# Tuning a nanobody against Elongin-B

Target, Elongin-B: MDVFLMIRRHKTTIFTDAKESSTVFELKRIVEGILKRPPDEQRLYKDDQLLDDGKTLGECGFTSQTARPQAPATVGLAFRAEDTFEALCIEPFSSPPELPDVMKPQDSGSSANEQAVQ

Starting nanobody: QVQLVESGGGSVQAGGSLRLSCAASGSFSSITALGWFRQAPGKEREGVAALWRPSGGAYYANSVKGRFTVSLDNAKNTVYLQMNSLKPEDTALYYCAASTYSFFVWGDENKMNYWGQGTQVTVSA

Computed backbone of the complex, before any changes:
Amino acid sequence: MDVFLMIRRHKTTIFTDAKESSTVFELKRIVEGILKRPPDEQRLYKDDQLLDDGKTLGECGFTSQTARPQAPATVGLAFRAEDTFEALCIEPFSSPPELPDVMKPQDSGSSANEQAVQ
Amino acid sequence: QVQLVESGGGSVQAGGSLRLSCAASGSFSSITALGWFRQAPGKEREGVAALWRPSGGAYYANSVKGRFTVSLDNAKNTVYLQMNSLKPEDTALYYCAASTYSFFVWGDENKMNYWGQGTQVTVSA
Repeated sequence: MDVFLMIRRHKTTIFTDAKESSTVFELKRIVEGILKRPPDEQRLYKDDQLLDDGKTLGECGFTSQTARPQAPATVGLAFRAEDTFEALCIEPFSSPPELPDVMKPQDSGSSANEQAVQ
Repeated sequence: QVQLVESGGGSVQAGGSLRLSCAASGSFSSITALGWFRQAPGKEREGVAALWRPSGGAYYANSVKGRFTVSLDNAKNTVYLQMNSLKPEDTALYYCAASTYSFFVWGDENKMNYWGQGTQVTVSA
């Protein structure tokens, strides 16, 4: 079964698909081809959990039900810096979210709260 | 071998709409990602919108999300960018780009294999 992944580190996002039966190590080889860092300089994560090289993506919780085409699962990525690995850090794609203007208080319109006060 | 030809650029007032087209010829079946980049004068080229064909997913820069829509017509080998609610900051040279890799790196122009020549979009206040 195919799983759809976003491999993310800092501002980098890689979209790829893999087999649920593929190992974490095999995914590191894919990352190596793209980002030119060997597997022994990589750590892969599901949320905050470090993933073992020998486990399959399915054993790590990446399944065709949870890593879907329209909702790919995130694999965190950290690189080794000199003698130690950097902390996992994934920066957002986007600017901070904006609040809808239509729900502003009293100045631009009314809300249920304002009606109740009146 | 893939060739990309953009069309549909032009001038429009703020709040208006344009639809860009990118016709692909050659080995279209080998393309795994299709998308749009833009470059405003004096700025770096940035990713705007893209389709990752293996998943069918569409992805957008935050500055255009909700306003722009990328789509693909497989029968015509054409990717489109529908641009609504245009703003003066959308003024740029828009490029169609395609990748044949088994992966897609969002917004990374160095990971795109083929490029169109660009089509100008100008949005006046």

The site centers on a target strand running from Thr12 to Asp17. In the nanobody's CDR3, Phe104 and Trp106 form backbone hydrogen bonds with target Phe15 and Thr13, while Phe103 rests against Ile34 on a target helix. In CDR2, Trp52 and Tyr59 lie against target Phe15, and Ser55 meets target Phe4 and Pro69. Numbering is sequential along each chain, with no antibody scheme applied.

All structures here are computed, so every effect on binding is a prediction, not a measurement. Each variant is built from and compared with the working design, the best one so far. Changes always refer to nanobody residues.

## Phe103Trp

Phe103, in CDR3, leans on target Ile34. With tryptophan here, the nanobody is predicted to bind more tightly than the starting design. The pose shifts and Trp103 keeps the Ile34 contact, its larger ring probably covering more of that hydrophobic side chain. This variant becomes the working design.

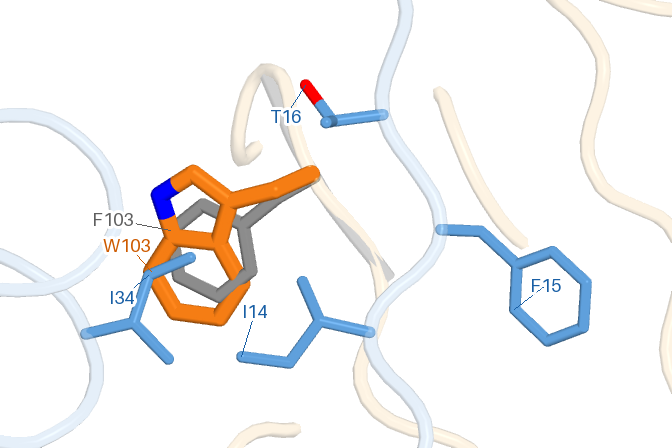
Phe103Trp near target Ile14, Phe15, Thr16 and Ile34, with the old side chain in gray, the new one in orange and target residues in blue. Only one of the repeated predictions is pictured each time, with dashes for its possible hydrogen bonds; a bond that most other predictions lack is treated as absent in the text.

## Gly57Leu/Phe104Met

Gly57, in CDR2, has no lasting contact, while Phe104 packs against target Phe15 and hydrogen-bonds to its backbone. In the model, the pair of changes helps binding. Leu57 reaches target Gln70, and Met104 preserves both interactions with Phe15. In the shifted pose, Trp52 gains target Phe4 and Thr16, and Trp103 also gains Thr16. Added packing may explain the benefit, though neither change can be credited alone. Both carry forward.

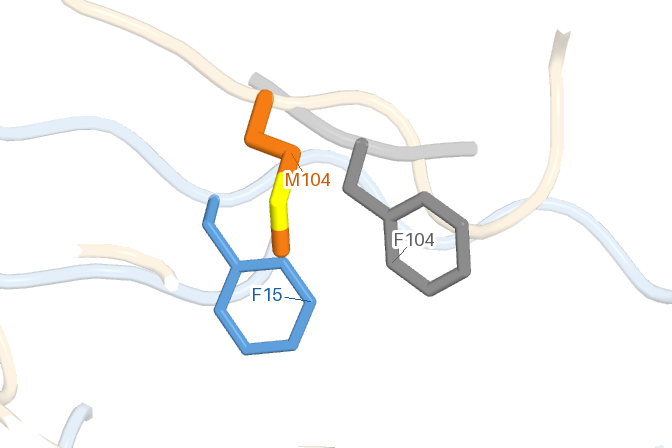
The Phe104Met change beside target Phe15.

## Trp52Thr/Leu57Asn

In CDR2, Trp52 spans target Phe4, Phe15 and Thr16, and Leu57 touches target Gln70. Predicted binding is far weaker for this variant. The model finds no reliable placement for it, plausibly because two smaller, polar side chains cannot replace the lost hydrophobic surface. The working design stands.

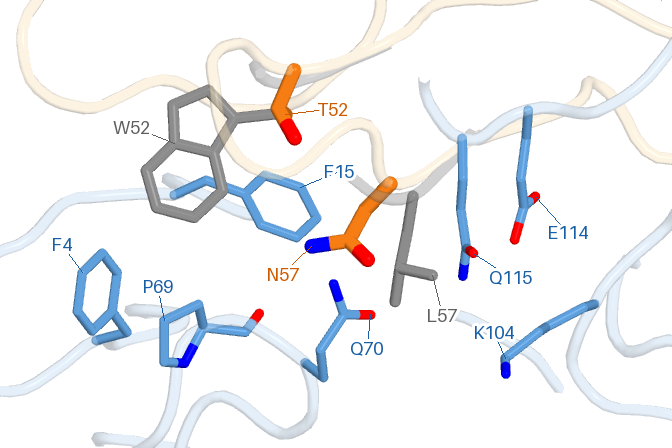
Trp52Thr/Leu57Asn overlaid on the working design's pose, near target Phe4, Phe15, Pro69 and Gln70.

## Pro54Tyr/Trp106Leu

Pro54, in CDR2, only grazes target Phe4 and Pro69, while Trp106 makes a backbone hydrogen bond with target Thr13. Introducing both changes greatly loosens the predicted grip. No convincing complex emerges, and this variant alone cannot show which change is responsible. The pair is dropped.

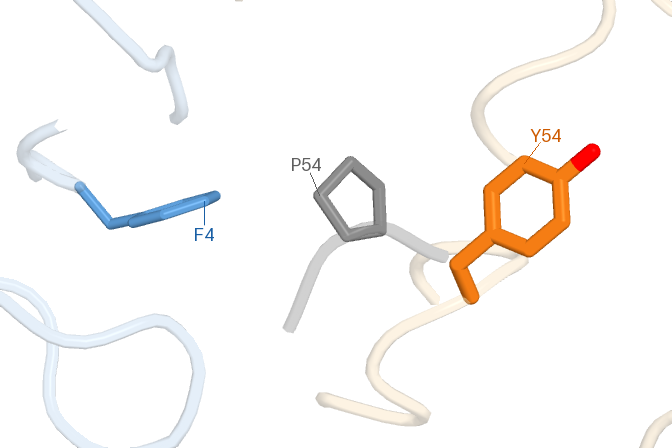
Pro54Tyr from the double variant, overlaid on the working design's pose beside target Phe4.

## Pro54Tyr

Here Trp106 stays, and only Pro54, with its faint contacts to target Phe4 and Pro69, is replaced. The variant is likely to bind far more loosely than the working design. Again the pose is uncertain, perhaps because tyrosine's long, rigid ring finds no room near Phe4. This change suffices to account for the previous result, leaving the effect of Trp106Leu unknown. Proline stays.

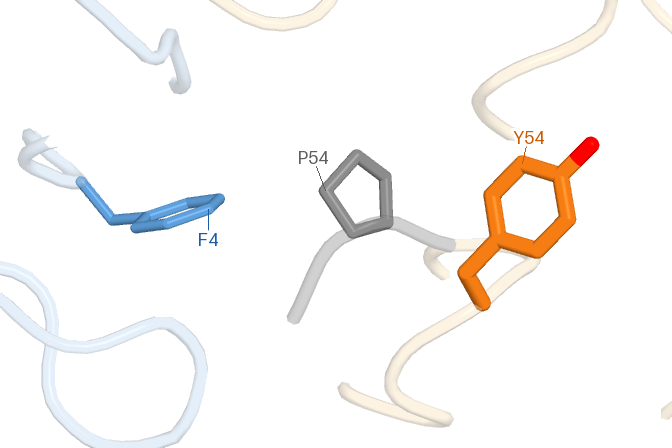
Pro54Tyr alone, overlaid on the working design's pose beside target Phe4.

## Met104Val

Met104 lies against target Phe15 and pairs with its backbone. Valine appears to hurt modeled binding badly. Both interactions survive, and the shifted pose even adds contacts from Leu57, Asn62 and Lys65 to target Pro72, Ser94 and Ser95, respectively. The contacts therefore do not explain the loss, although short, branched valine may cover Phe15 less well than methionine or phenylalanine. Met104 is retained.

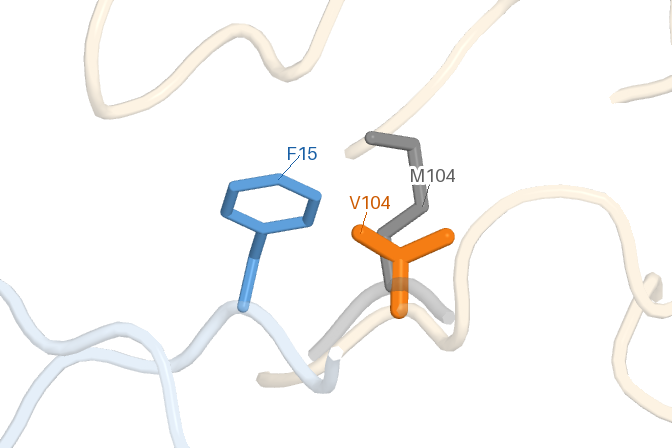
Met104Val next to target Phe15.

## Ser55Asp

Ser55, in CDR2, sits against target Pro69. With aspartate, the variant binds far more weakly in the prediction. It has no dependable pose, and one possible cause is the cost of stripping water from a charged group beside a nonpolar proline ring. The change is set aside.

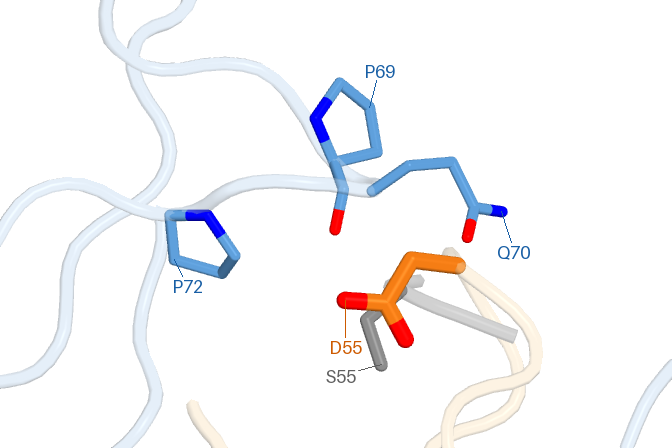
Ser55Asp overlaid on the working design's pose, with target Pro69, Gln70 and Pro72.

## Trp52Ala

This change trims Trp52, which covers target Phe4, Phe15 and Thr16, to a methyl group. Doing so sharply weakens the computed hold on the target. The model cannot place the variant with confidence. With Leu57 intact this time, the result points to the tryptophan ring as an anchor across the two target phenylalanines. Trp52 stays.

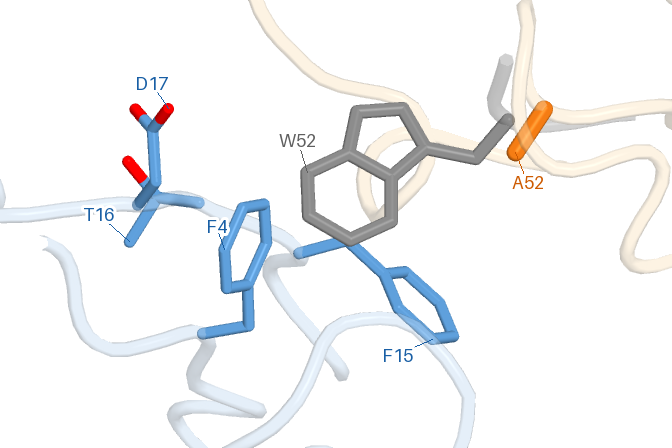
Trp52Ala overlaid on the working design's pose, facing target Phe4, Phe15, Thr16 and Asp17.

## Val105Trp

Val105, in CDR3, brushes target Thr12, Thr13, Ile14 and Ile34. Tryptophan is expected to make a far looser binder. No trustworthy pose results. Position 105 lies between the two residues that pair with the target strand, so a bulky ring may push the backbones apart. Light contact need not mean spare room, and valine is kept.

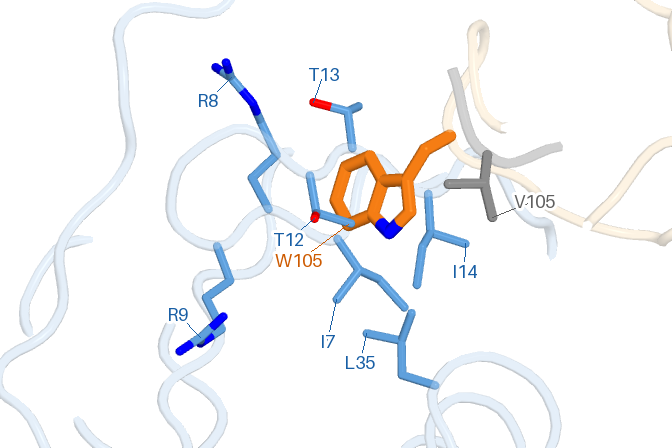
Val105Trp overlaid on the working design's pose, near target Thr12, Thr13, Ile14 and Leu35.

## Ser55Arg

Arginine puts a long, positive side chain where Ser55 meets target Pro69. The prediction shows a large loss of binding. Arg55 touches target Phe4 and Pro69, and as the pose moves, Tyr59 gains target Pro97 and Trp106 gains target Pro96. These additions do not explain the loss. Together with aspartate, the result suggests that this spot dislikes charge of either sign, or extra bulk. Serine remains.

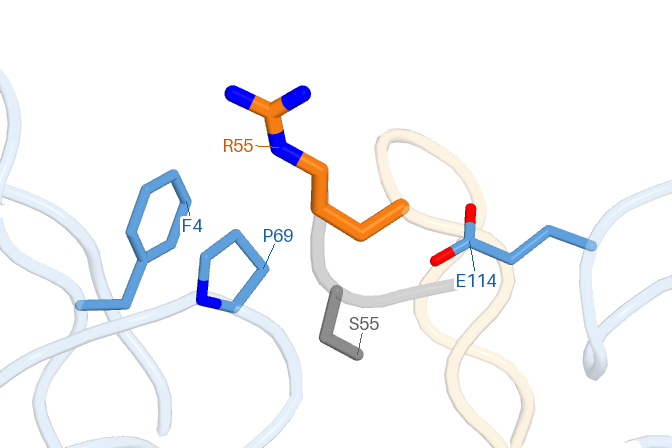
Ser55Arg with target Phe4, Pro69 and Glu114.

## Ser55Thr

Threonine keeps the hydroxyl of Ser55 and adds a methyl group near target Pro69. This variant and the working design are predicted to bind about equally. Thr55 contacts target Phe4 and Pro69, and its backbone hydrogen-bonds to target Gln70. In the adjusted pose, Leu57 gains target Pro72 and Pro97, and Ala58 pairs with the backbone of target Glu98. A small, neutral residue seems acceptable, but the extra contacts bring no clear advantage, so the working design is unchanged.

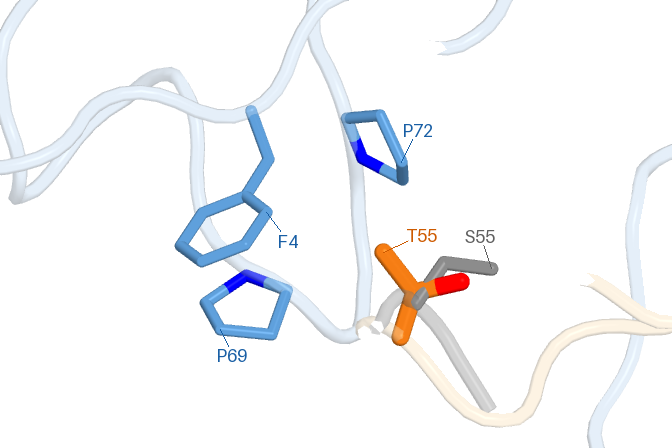
Ser55Thr near target Phe4, Pro69 and Pro72, with the earlier nanobody overlaid on the new pose.

## Ala58Ile/Ser102Tyr

Ala58, in CDR2, has no consistent contact, and Ser102, in CDR3, just skims target Asp17. Enlarging both loosens the modeled grip. Ile58 pairs with the backbone of target Glu98 and touches target Pro100, while Tyr102 forms a backbone hydrogen bond to target Thr16 and meets target Ile30. The pose shifts, adding Leu57 contacts with target Pro72, Pro97 and Glu98. None of this accounts for the decline or singles out either change. Neither is kept.

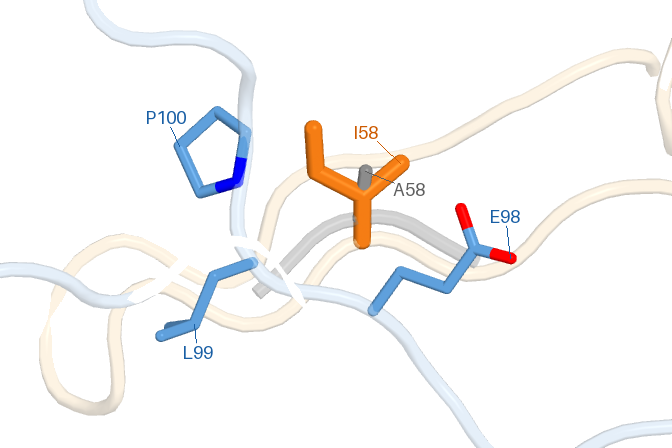
Ala58Ile beside target Glu98, Leu99 and Pro100, with the earlier nanobody overlaid on the new pose.

## Trp103Phe/Met104Phe

These changes restore the starting residues where Trp103 contacts target Thr16 and Ile34 and Met104 engages target Phe15. The variant is likely a far weaker binder than the working design. Phe103 keeps Ile34 but loses Thr16, Phe104 keeps both Phe15 interactions, and Leu57 slides from target Gln70 to Pro72. The loss fits the earlier benefit of Trp103 but does not isolate the role of Met104. Both residues stay.

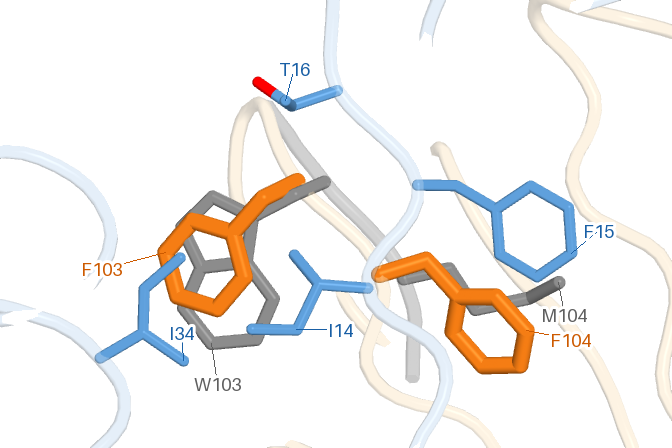
Trp103Phe/Met104Phe against target Ile14, Phe15, Thr16 and Ile34.

## Lys111Arg

Lys111, in CDR3, packs against target Ile34. Arginine preserves the charge but appears to hurt predicted binding. In a shifted pose, Arg111 hydrogen-bonds to the Ile34 backbone instead of packing against that residue. An exposed hydrogen bond competes with water and may be worth less than the nonpolar contact it replaces. Lysine is retained.

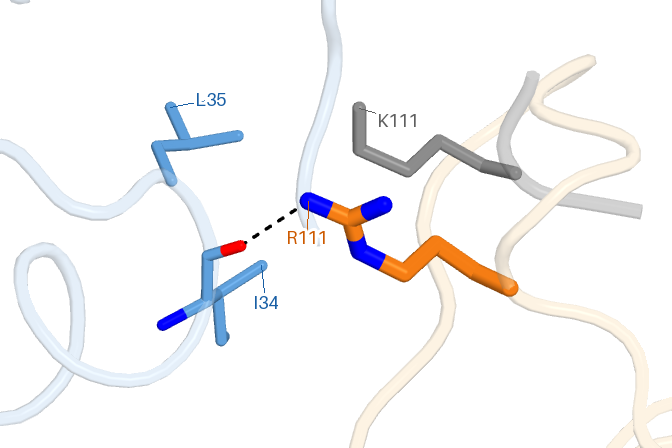
Lys111Arg beside target Ile34 and Leu35.

## Tyr59Val

Tyr59, in CDR2, rests on target Phe15. With the smaller valine, the variant is computed to bind more tightly than the working design. Val59 keeps Phe15 and adds target Pro97. As the pose shifts, Leu57 gains target Phe15 and Pro72, and the Gly56 backbone hydrogen-bonds to target Gln70. Removing the ring may let CDR2 settle closer to the target. This variant becomes the working design.

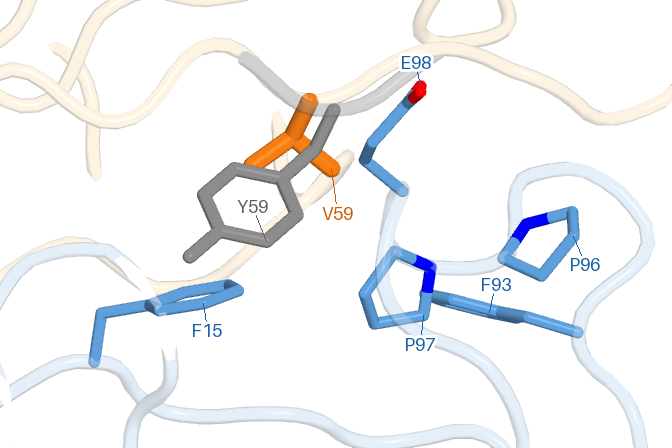
Tyr59Val among target Phe15, Phe93, Pro96, Pro97 and Glu98.

## Pro54Ile

Pro54 now lightly touches target Phe4 and Asp17. Substituting isoleucine leaves the predicted grip about the same. The pose moves, but Ile54 makes the same faint contacts. Proline itself thus seems dispensable, and tyrosine's earlier effect more likely reflects its size or shape. Without a clear gain, Pro54 stays.

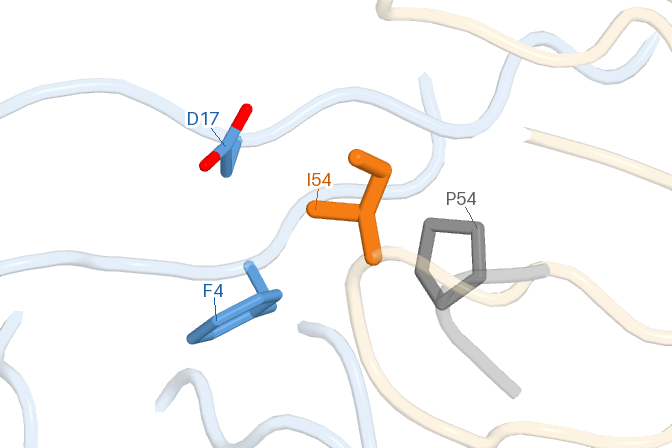
Pro54Ile near target Phe4 and Asp17.

## Met104Val/Val105Ile

Met104 engages the ring and backbone of target Phe15, while Val105 grazes target Thr12, Thr13, Ile14 and Ile34. The variant is expected to bind far more loosely than the working design. Val104 keeps both Phe15 interactions and Ile105 packs against Ile34, but Lys111 loses its own Ile34 contact. The shifted pose also lets Ser55 hydrogen-bond to the backbone of target Pro69. Met104Val was very costly alone and could explain this result, leaving the effect of Val105Ile open. Neither change carries forward.

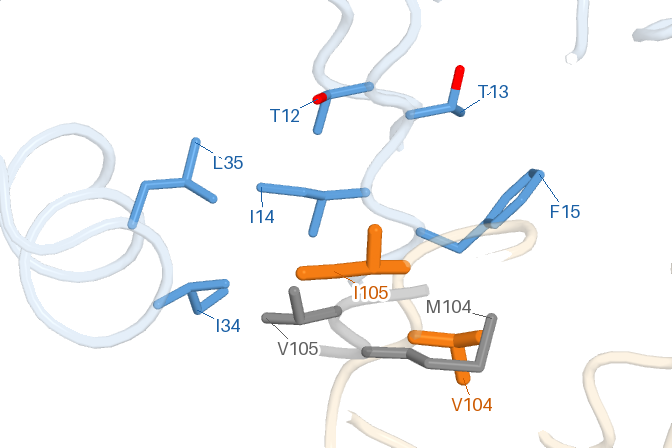
Met104Val/Val105Ile with target Thr12, Thr13, Ile14, Phe15, Ile34 and Leu35.

## The final design

The best design carries Gly57Leu/Tyr59Val/Phe103Trp/Phe104Met. It is predicted to bind far better than the starting nanobody, and its interface is modeled with confidence.

Final sequence: QVQLVESGGGSVQAGGSLRLSCAASGSFSSITALGWFRQAPGKEREGVAALWRPSGLAVYANSVKGRFTVSLDNAKNTVYLQMNSLKPEDTALYYCAASTYSWMVWGDENKMNYWGQGTQVTVSA

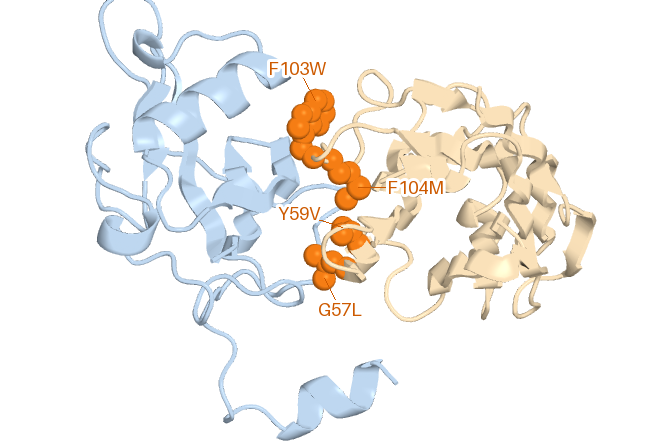
The whole final complex, with the target in pale blue, the nanobody in pale orange and the side chains that differ from the start as orange spheres.

## What Elongin-B wants from a binder

The predictions favor backbone pairing with the target strand, surrounded by well-fitted hydrophobic side chains. Nanobody positions 104 and 106 supply the hydrogen bonds to target Phe15 and Thr13, and Trp106 also touches target Phe93. Phe15 is the hub, covered by the large ring of Trp52, the flexible chain of Met104, and the aliphatic Leu57 and Val59. At target Ile34, the models prefer tryptophan at 103 and lysine at 111. Beside target Pro69 and Gln70, they favor a small, neutral serine or threonine at 55.

The same predictions argue against shrinking Trp52, placing valine at 104, putting a charge at 55, or adding bulky aromatic rings at 54 or 105. Fit appears to matter more than added contacts: several variants touch new parts of the target without any predicted gain, while a smaller side chain at 59 improves the modeled binding.